# Substitutions in a minibinder against an HP domain-containing protein

The target was an HP domain-containing protein from Amniota, possibly a single domain of it.

Target sequence: DTEVSNQITLVEDVLAKLCKTIYLLADLLARPLPEGVDPLKLEIYLTDEDFEFALDMTRKEYNALPSWKQVNLKKTGGLF

Starting binder: YRELVRRIENYIREIIAYLRENGDEAKARFVESIEEELEKAREEFEQLEEPDEEDMREFMNFLDVIMEYVERILA

In silico complex, binder last:
Amino acid sequence: DTEVSNQITLVEDVLAKLCKTIYLLADLLARPLPEGVDPLKLEIYLTDEDFEFALDMTRKEYNALPSWKQVNLKKTGGLF
Amino acid sequence: YRELVRRIENYIREIIAYLRENGDEAKARFVESIEEELEKAREEFEQLEEPDEEDMREFMNFLDVIMEYVERILA
């Protein structure tokens, strides 16, 4: 029981940490930023829906852009 | 544009040294991450075969965004 309970808890901790990689757009536009986020890469913490709302393009379209265009877009969207 | 980038890189390096001399290693590391972003974008821009006026304007805007961010860290 204890060994199985510990493994279940560890899996739940890992899943919780994976789920915590996504933040609300409003939280990423506000200051201070959530603890542990990389302020230079806020877009990685968004759902695809919030991404398209904030940047007005799909993640695929964004990833095809050169770095300077990506930064300019994030600045316009409030994410840089 | 190459000269402007060099001047910005020198300025950023001076800021990093200043922050480390004052013991603010966390801000110094953050500014180093910004310098890395600048270098990545410069290398990508140099690989363009035929940059037009809009490409240059967008790159110049990116440089302004970088400088603004660095100044926010210092404020």

All structures and binding outcomes here came from computation, not from experiments.

## 1. p.Ser33Val/p.Phe62Ile

Binder Ser33, in helix 2, only grazed target Leu40. Phe62, in helix 3, lay against target Trp68 and Val71, and its backbone hydrogen-bonded to target Asn72. Computed binding went down sharply. No reliable complex emerged, possibly because isoleucine could not replace the broad aromatic surface, although Val33 may have contributed.

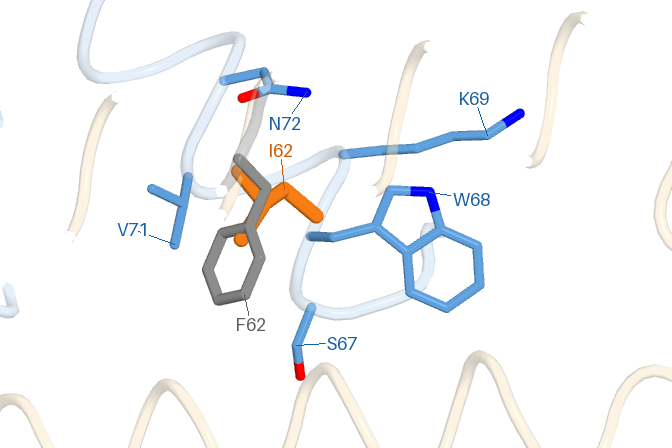
Binder p.Phe62Ile near target Trp68, Val71 and Asn72, with the old side chain gray, the new one orange and target residues blue. Only one of the repeated predictions is pictured each time, with dashes for its possible hydrogen bonds; the description keeps to bonds found in a majority of the models.

## 2. p.Leu4Met/p.Val5Ile/p.Phe30Leu/p.Asn61Asp

Binder Leu4 and Val5, in helix 1, had no lasting target contact. Phe30 rested on target Pro39 and Leu40, and Asn61 hydrogen-bonded to target Asn72. The set was predicted to be helpful and became the best design so far. Leu30 kept both partners, while Asp61 lost the hydrogen bond. Apparently neither the ring nor that bond was essential, but the contacts did not explain the gain.

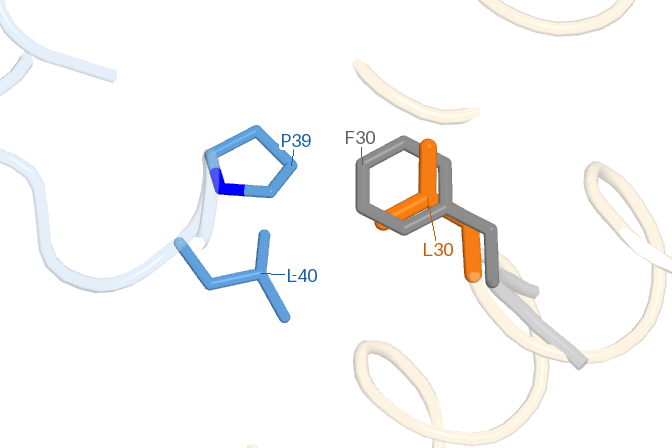
Binder p.Phe30Leu beside target Pro39 and Leu40.

## 3. p.Glu44Ile/p.Phe45Tyr/p.Glu58Leu/p.Val65Met

Binder Glu44 hydrogen-bonded to the side chain and backbone of target Ser67 and, like Phe45, touched target Trp68. Glu58 formed a salt bridge with target Lys69, and Val65 met target Val71, Lys75 and Phe80. A large predicted loss followed, with no dependable binding mode. Isoleucine's side chain cannot hydrogen-bond, making position 44 a plausible cause among the four.

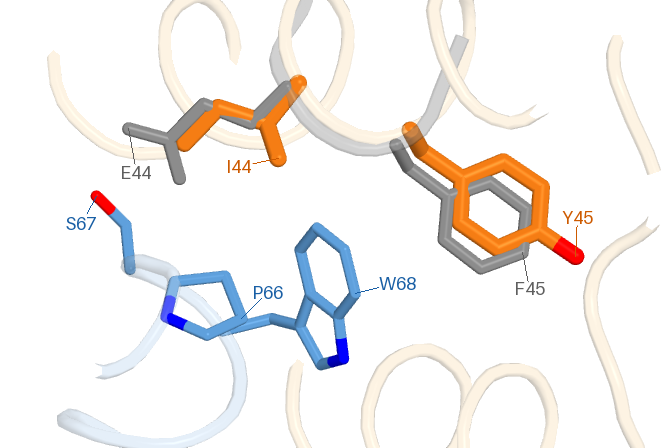
Binder p.Glu44Ile/p.Phe45Tyr with target Pro66, Ser67 and Trp68.

## 4. p.Leu30Lys/p.Ala41Gly/p.Glu44Leu/p.Glu58Asp

In binder helix 2, Leu30 covered target Pro39 and Leu40, Ala41 met target Trp68, and Glu44 held target Ser67. Glu58 paired with target Lys69. Together the substitutions were predicted to be very harmful, and the binder could not be placed reliably. Losing the Ser67 bonds, putting charge on a nonpolar patch and loosening the helix with glycine could each have mattered.

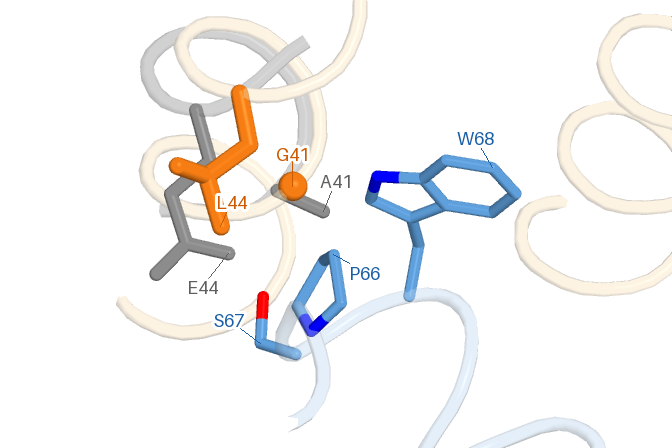
Binder p.Glu44Leu/p.Ala41Gly near target Pro66, Ser67 and Trp68.

## 5. p.Glu37Trp/p.Leu48Gln/p.Glu68Asp/p.Tyr69Ser

Binder Glu37 touched target Val71, and loop residue Leu48 touched target Trp68. Glu68 made a salt bridge to target Lys75, while Tyr69 covered target Leu40 and Phe80. Computed binding fell steeply.

Trp37 reached target Leu40, Val71 and Phe80, and Gln48 kept its partner. However, the shorter Asp68 lost the bridge, Ser69 retained only Phe80, and binder Arg72 lost its hydrogen bond to the Phe80 backbone. These helix 3 losses probably outweighed the added packing.

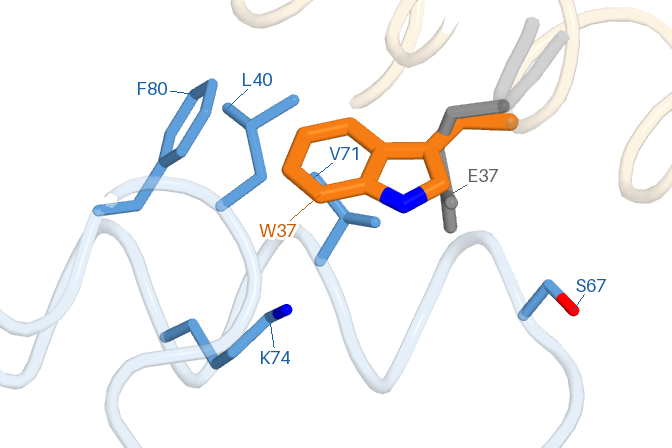
Binder p.Glu37Trp among target Leu40, Val71 and Phe80.

## 6. p.Ile34Leu/p.Glu58Gly

Binder Ile34 leaned on target Leu40. Glu58 had its salt bridge to target Lys69 and a backbone hydrogen bond to target Asn72. Computed binding went up, and both substitutions were carried forward.

Leu34 now reached target Phe80 as well as Leu40. Gly58 gave up the bridge but kept the backbone bond, and binder Glu37 and Glu44 lost some packing. Leucine's different branching may have fitted the hydrophobic patch better, though neither substitution was tested alone.

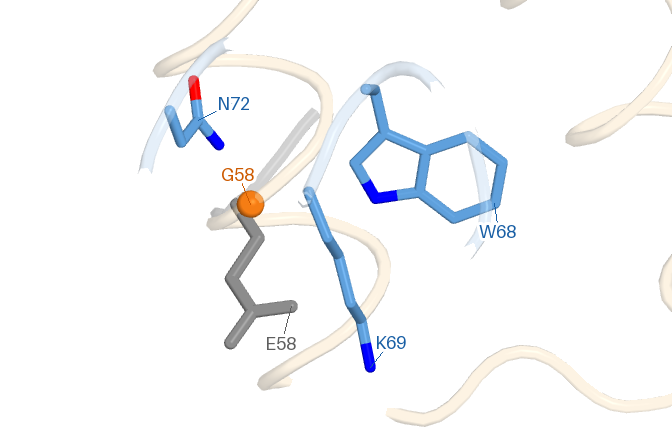
Binder p.Glu58Gly with target Trp68, Lys69 and Asn72.

## 7. p.Glu37Ser/p.Glu44Arg/p.Gly58Ala/p.Phe59Tyr

Binder Glu37 now only brushed target Val71. Glu44 bonded to target Ser67, the Gly58 backbone to target Asn72, and Phe59 lay on target Trp68. The predicted loss was large, leaving no trustworthy complex. Arginine is a long, positive hydrogen-bond donor and probably could not replace a carboxylate accepting a bond from the target backbone. The other substitutions may have shared the blame.

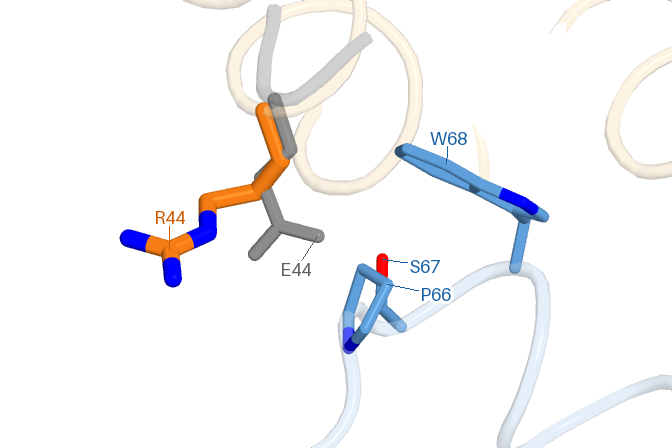
Binder p.Glu44Arg beside target Pro66, Ser67 and Trp68.

## 8. p.Glu37Ile/p.Lys40Gln

Both sites lay in binder helix 2, where Glu37 skimmed target Val71 and Lys40 rested on target Ser67. The pair was predicted to be harmless but no improvement, and was not kept. Ile37 reached target Leu40 and Phe80, Gln40 nearly lost Ser67, and binder Glu44 gained packing against target Pro66 and Ser67. These shifts may have cancelled out or simply mattered little.

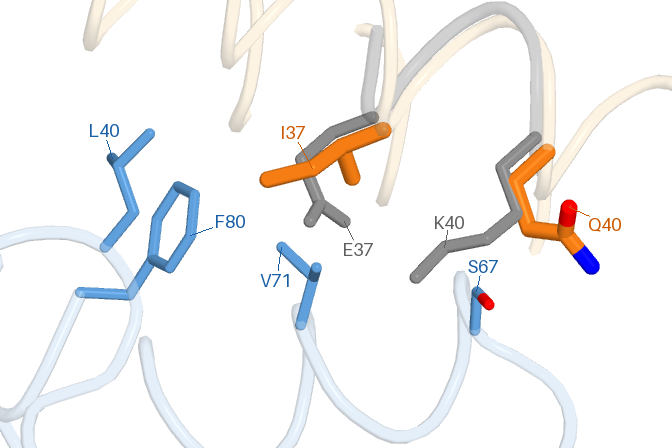
Binder p.Glu37Ile/p.Lys40Gln with target Leu40, Ser67, Val71 and Phe80.

## 9. p.Glu44Leu/p.Val65Leu/p.Glu68Gln/p.Tyr69Ser

Binder Glu44 held target Ser67. Along helix 3, Val65 met target Val71, Lys75 and Phe80, Glu68 paired with that lysine, and Tyr69 spanned target Leu40 and Phe80. Computed binding dropped far below the best design so far. No clear binding mode remained, perhaps because hydrogen bonds, a charge pair and an aromatic ring were removed together.

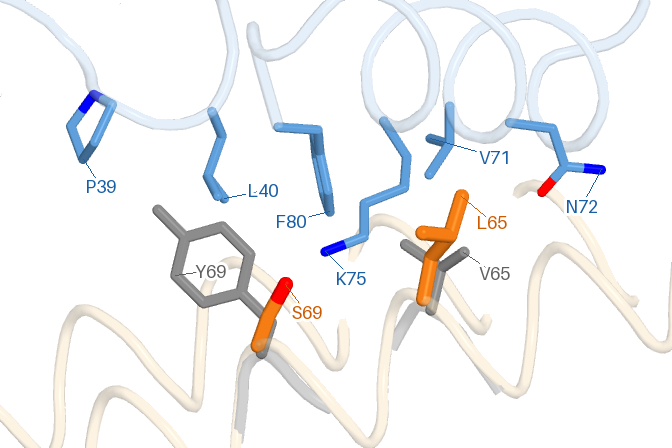
Binder p.Val65Leu/p.Tyr69Ser near target Leu40, Val71, Lys75 and Phe80.

## 10. p.Ala41Leu/p.Asp55Asn

Binder Ala41 sat against target Trp68, whereas Asp55 had only marginal contact with target Trp68 and Lys69. This variant was predicted to be strongly harmful, and its placement was uncertain. Leucine probably crowded a space suited to a methyl group, although removing a negative charge near Lys69 could also have hurt.

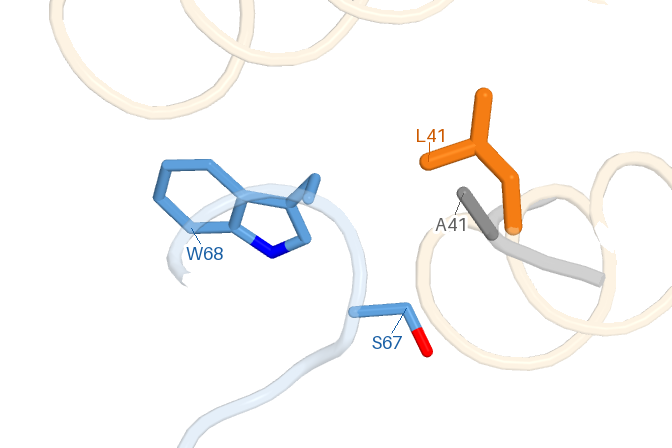
Binder p.Ala41Leu beside target Ser67 and Trp68.

## 11. p.Ser33Asp/p.Ala75Gln

Binder Ser33 scarcely reached target Leu40, and the terminal Ala75 had no persistent target contact. The result was a predicted gain, making this the best design so far. Asp33 settled against Leu40, while Gln75 stayed off the interface. The extra contact may have helped, but a charged residue beside leucine offered no obvious chemical explanation.

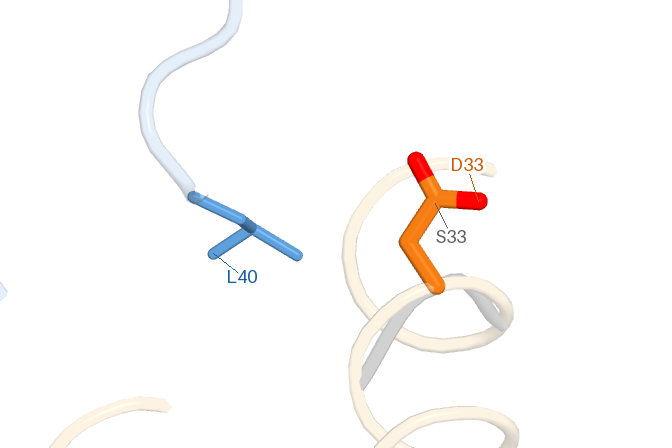
Binder p.Ser33Asp next to target Leu40.

## 12. p.Glu3Leu/p.Glu25Leu/p.Glu37Ile/p.Leu48Ile

Binder Glu3 and Glu25 lacked stable target contacts, Glu37 grazed target Val71, and Leu48 touched target Trp68. Computed binding rose, and all four substitutions were kept.

Ile37 engaged target Leu40 and Phe80, and the new leucines stayed outside the interface. Ile48 eased away from Trp68, as did binder Lys40 from target Ser67. Isoleucine plausibly suited the nonpolar patch, but it made the same contacts without a net gain in variant 8, so it could not take sole credit.

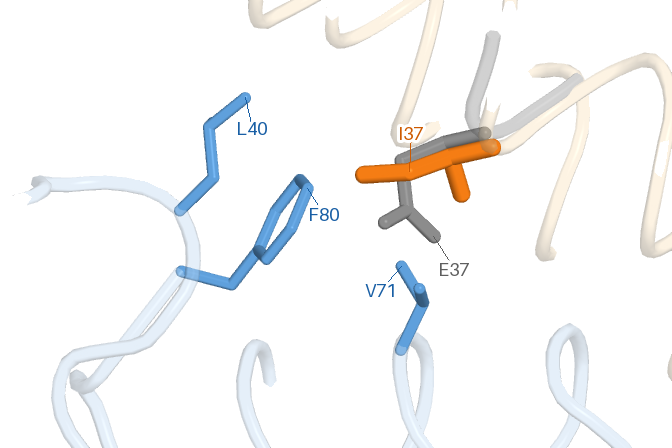
Binder p.Glu37Ile among target Leu40, Val71 and Phe80.

## 13. p.Phe45Leu/p.Val65Ala/p.Ile66Met/p.Glu68Lys

Binder Phe45 lay on target Trp68, and Val65 on target Val71, Lys75 and Phe80. Ile66 brushed that phenylalanine, and Glu68 bridged to the lysine. Computed binding stayed about level, and the variant was not carried forward.

Leu45 still met Trp68, joined by binder Glu44 and Ile48. Ala65 lost Val71, Met66 remained peripheral, and Lys68 put like charges close together. Either the salt bridge contributed little or the added packing compensated.

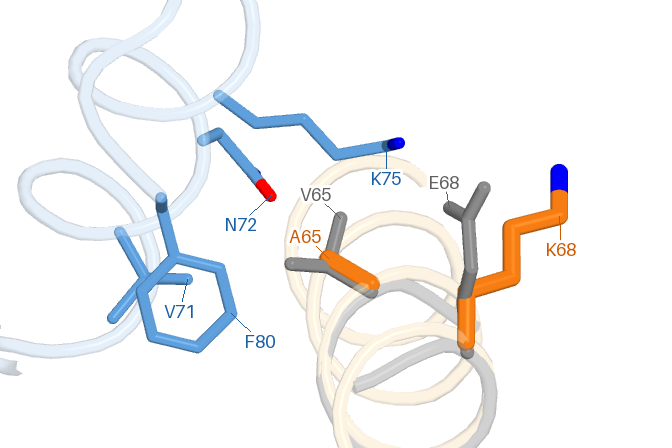
Binder p.Val65Ala/p.Glu68Lys with target Val71, Lys75 and Phe80.

## 14. p.Glu44Ile/p.Phe62Gln/p.Val65Lys/p.Arg72Ala

Binder Glu44 and Arg72 hydrogen-bonded to target Ser67 and the target Phe80 backbone, respectively. Phe62 and Val65 together covered target Trp68, Val71, Lys75 and Phe80. A severe predicted loss resulted, without a credible complex. The likely problem was cumulative: hydrogen-bonding side chains disappeared while hydrophobic ones turned polar or charged.

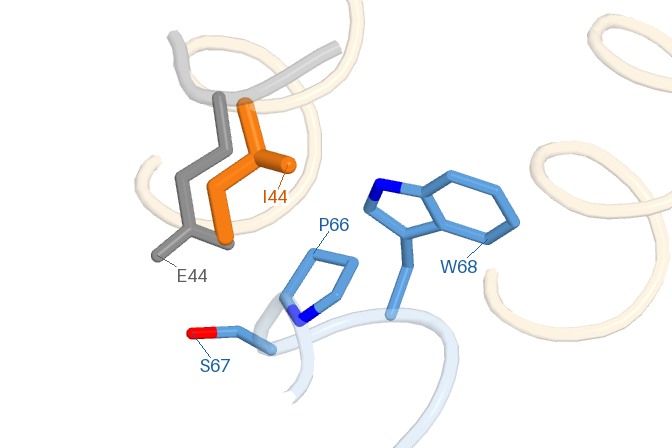
Binder p.Glu44Ile near target Pro66, Ser67 and Trp68.

## 15. p.Leu30Ile/p.Ala41Arg/p.Asp55Glu/p.Phe62Ile

Binder Leu30 touched target Leu40. Ala41 and Phe62 both pressed against target Trp68, which Asp55 only skimmed. These substitutions were predicted to be highly harmful, and no reliable arrangement was found. Bulk at 41 and loss of the ring at 62 echoed variants 10 and 1, suggesting a disrupted fit around the tryptophan.

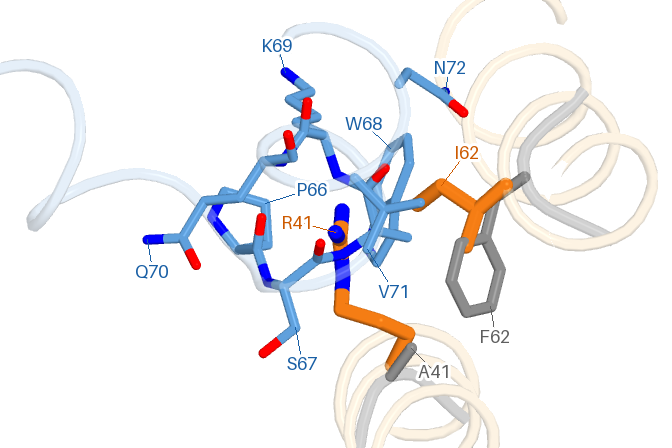
Binder p.Phe62Ile/p.Ala41Arg with target Ser67, Trp68, Val71 and Asn72.

## 16. p.Leu34Glu/p.Tyr69Asn

From separate helices, binder Leu34 and Tyr69 each contacted target Leu40 and Phe80. Computed binding went down by a wide margin. Glu34 made no lasting contact, and Asn69 hardly reached Phe80. Binder Leu30 also lost Leu40, and Arg72 lost its bond to the target backbone. The polar replacements seemingly let this end of the interface lift off the hydrophobic patch.

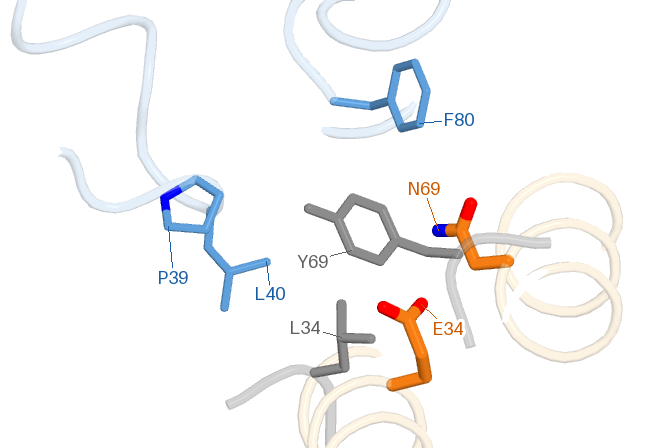
Binder p.Tyr69Asn/p.Leu34Glu beside target Pro39, Leu40 and Phe80.

## 17. p.Phe59Lys/p.Arg72Asn

Binder Phe59 rested on target Trp68. Arg72 hydrogen-bonded to the backbone of target Phe80, despite the nearby positive charge of target Lys75. The pair brought a large predicted loss.

Lys59 still touched Trp68, but the shorter Asn72 left the interface. Binder Ala41 lost Trp68, while Glu44 gained packing on it and a bond to its backbone. Those additions apparently could not offset the missing ring, the missing arginine bond, or both.

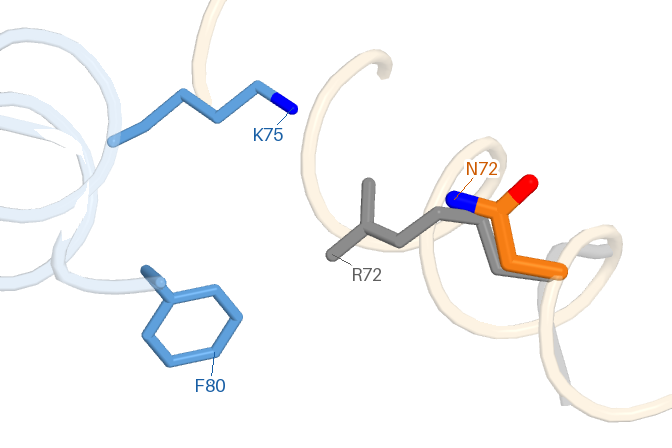
Binder p.Arg72Asn with target Lys75 and Phe80.

## 18. p.Lys40Leu/p.Glu44Ala/p.Phe45Val/p.Glu68Gln

Binder Lys40 grazed target Ser67, to which Glu44 hydrogen-bonded while touching target Pro66. Phe45 met target Trp68, and Glu68 paired with target Lys75. Computed binding fell heavily, with no convincing placement. Since variant 13 had tolerated other substitutions at 45 and 68, losing the Glu44 carboxylate was the leading suspect.

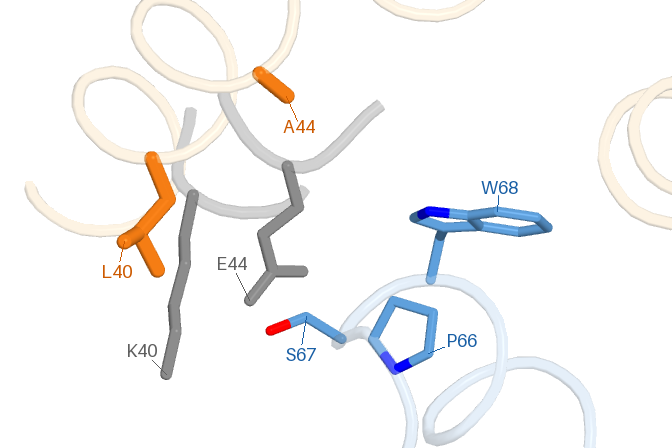
Binder p.Glu44Ala/p.Lys40Leu near target Pro66, Ser67 and Trp68.

## The resulting design and what the target wants

Variant 12 was the best overall, incorporating the substitutions of variants 2, 6 and 11. Its computed binding was far above the starting design's, and its interface was predicted with confidence.

Final binder: YRLMIRRIENYIREIIAYLRENGDLAKARLVEDLEEILEKAREEFEQIEEPDEEDMRGFMDFLDVIMEYVERILQ

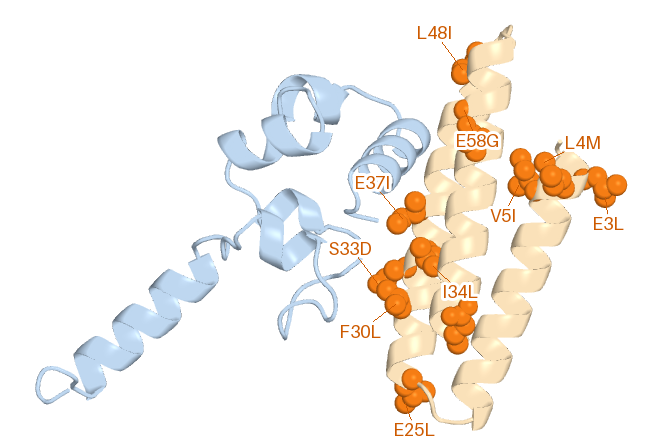
The whole final complex, with the target pale blue, the binder pale orange and side chains that differ from the start as orange spheres.

The predictions favored hydrophobic cover over two target patches. Target Leu40 and Phe80 were covered by binder Leu30, Leu34, Ile37, Val65 and Tyr69. Target Trp68 was surrounded by a small Ala41 and the rings of Phe45, Phe59 and Phe62.

Among polar contacts, they favored binder Glu44 bonding to target Ser67 and binder Arg72 reaching the target Phe80 backbone. Every variant lacking Glu44 lost a reliable complex, although each carried other substitutions. Target Asn72 was held by the binder backbone at 58 and 62. The salt bridges from binder positions 58 and 68 appeared dispensable, and Leu45 and Ala65 were tolerated in one combination.

With the caveat that no substitution was tested alone, the predictions argued against replacing binder Glu44, putting glycine or bulky residues at 41, shortening Arg72, removing the rings at 59, 62 or 69, and introducing charge at 30 or 34.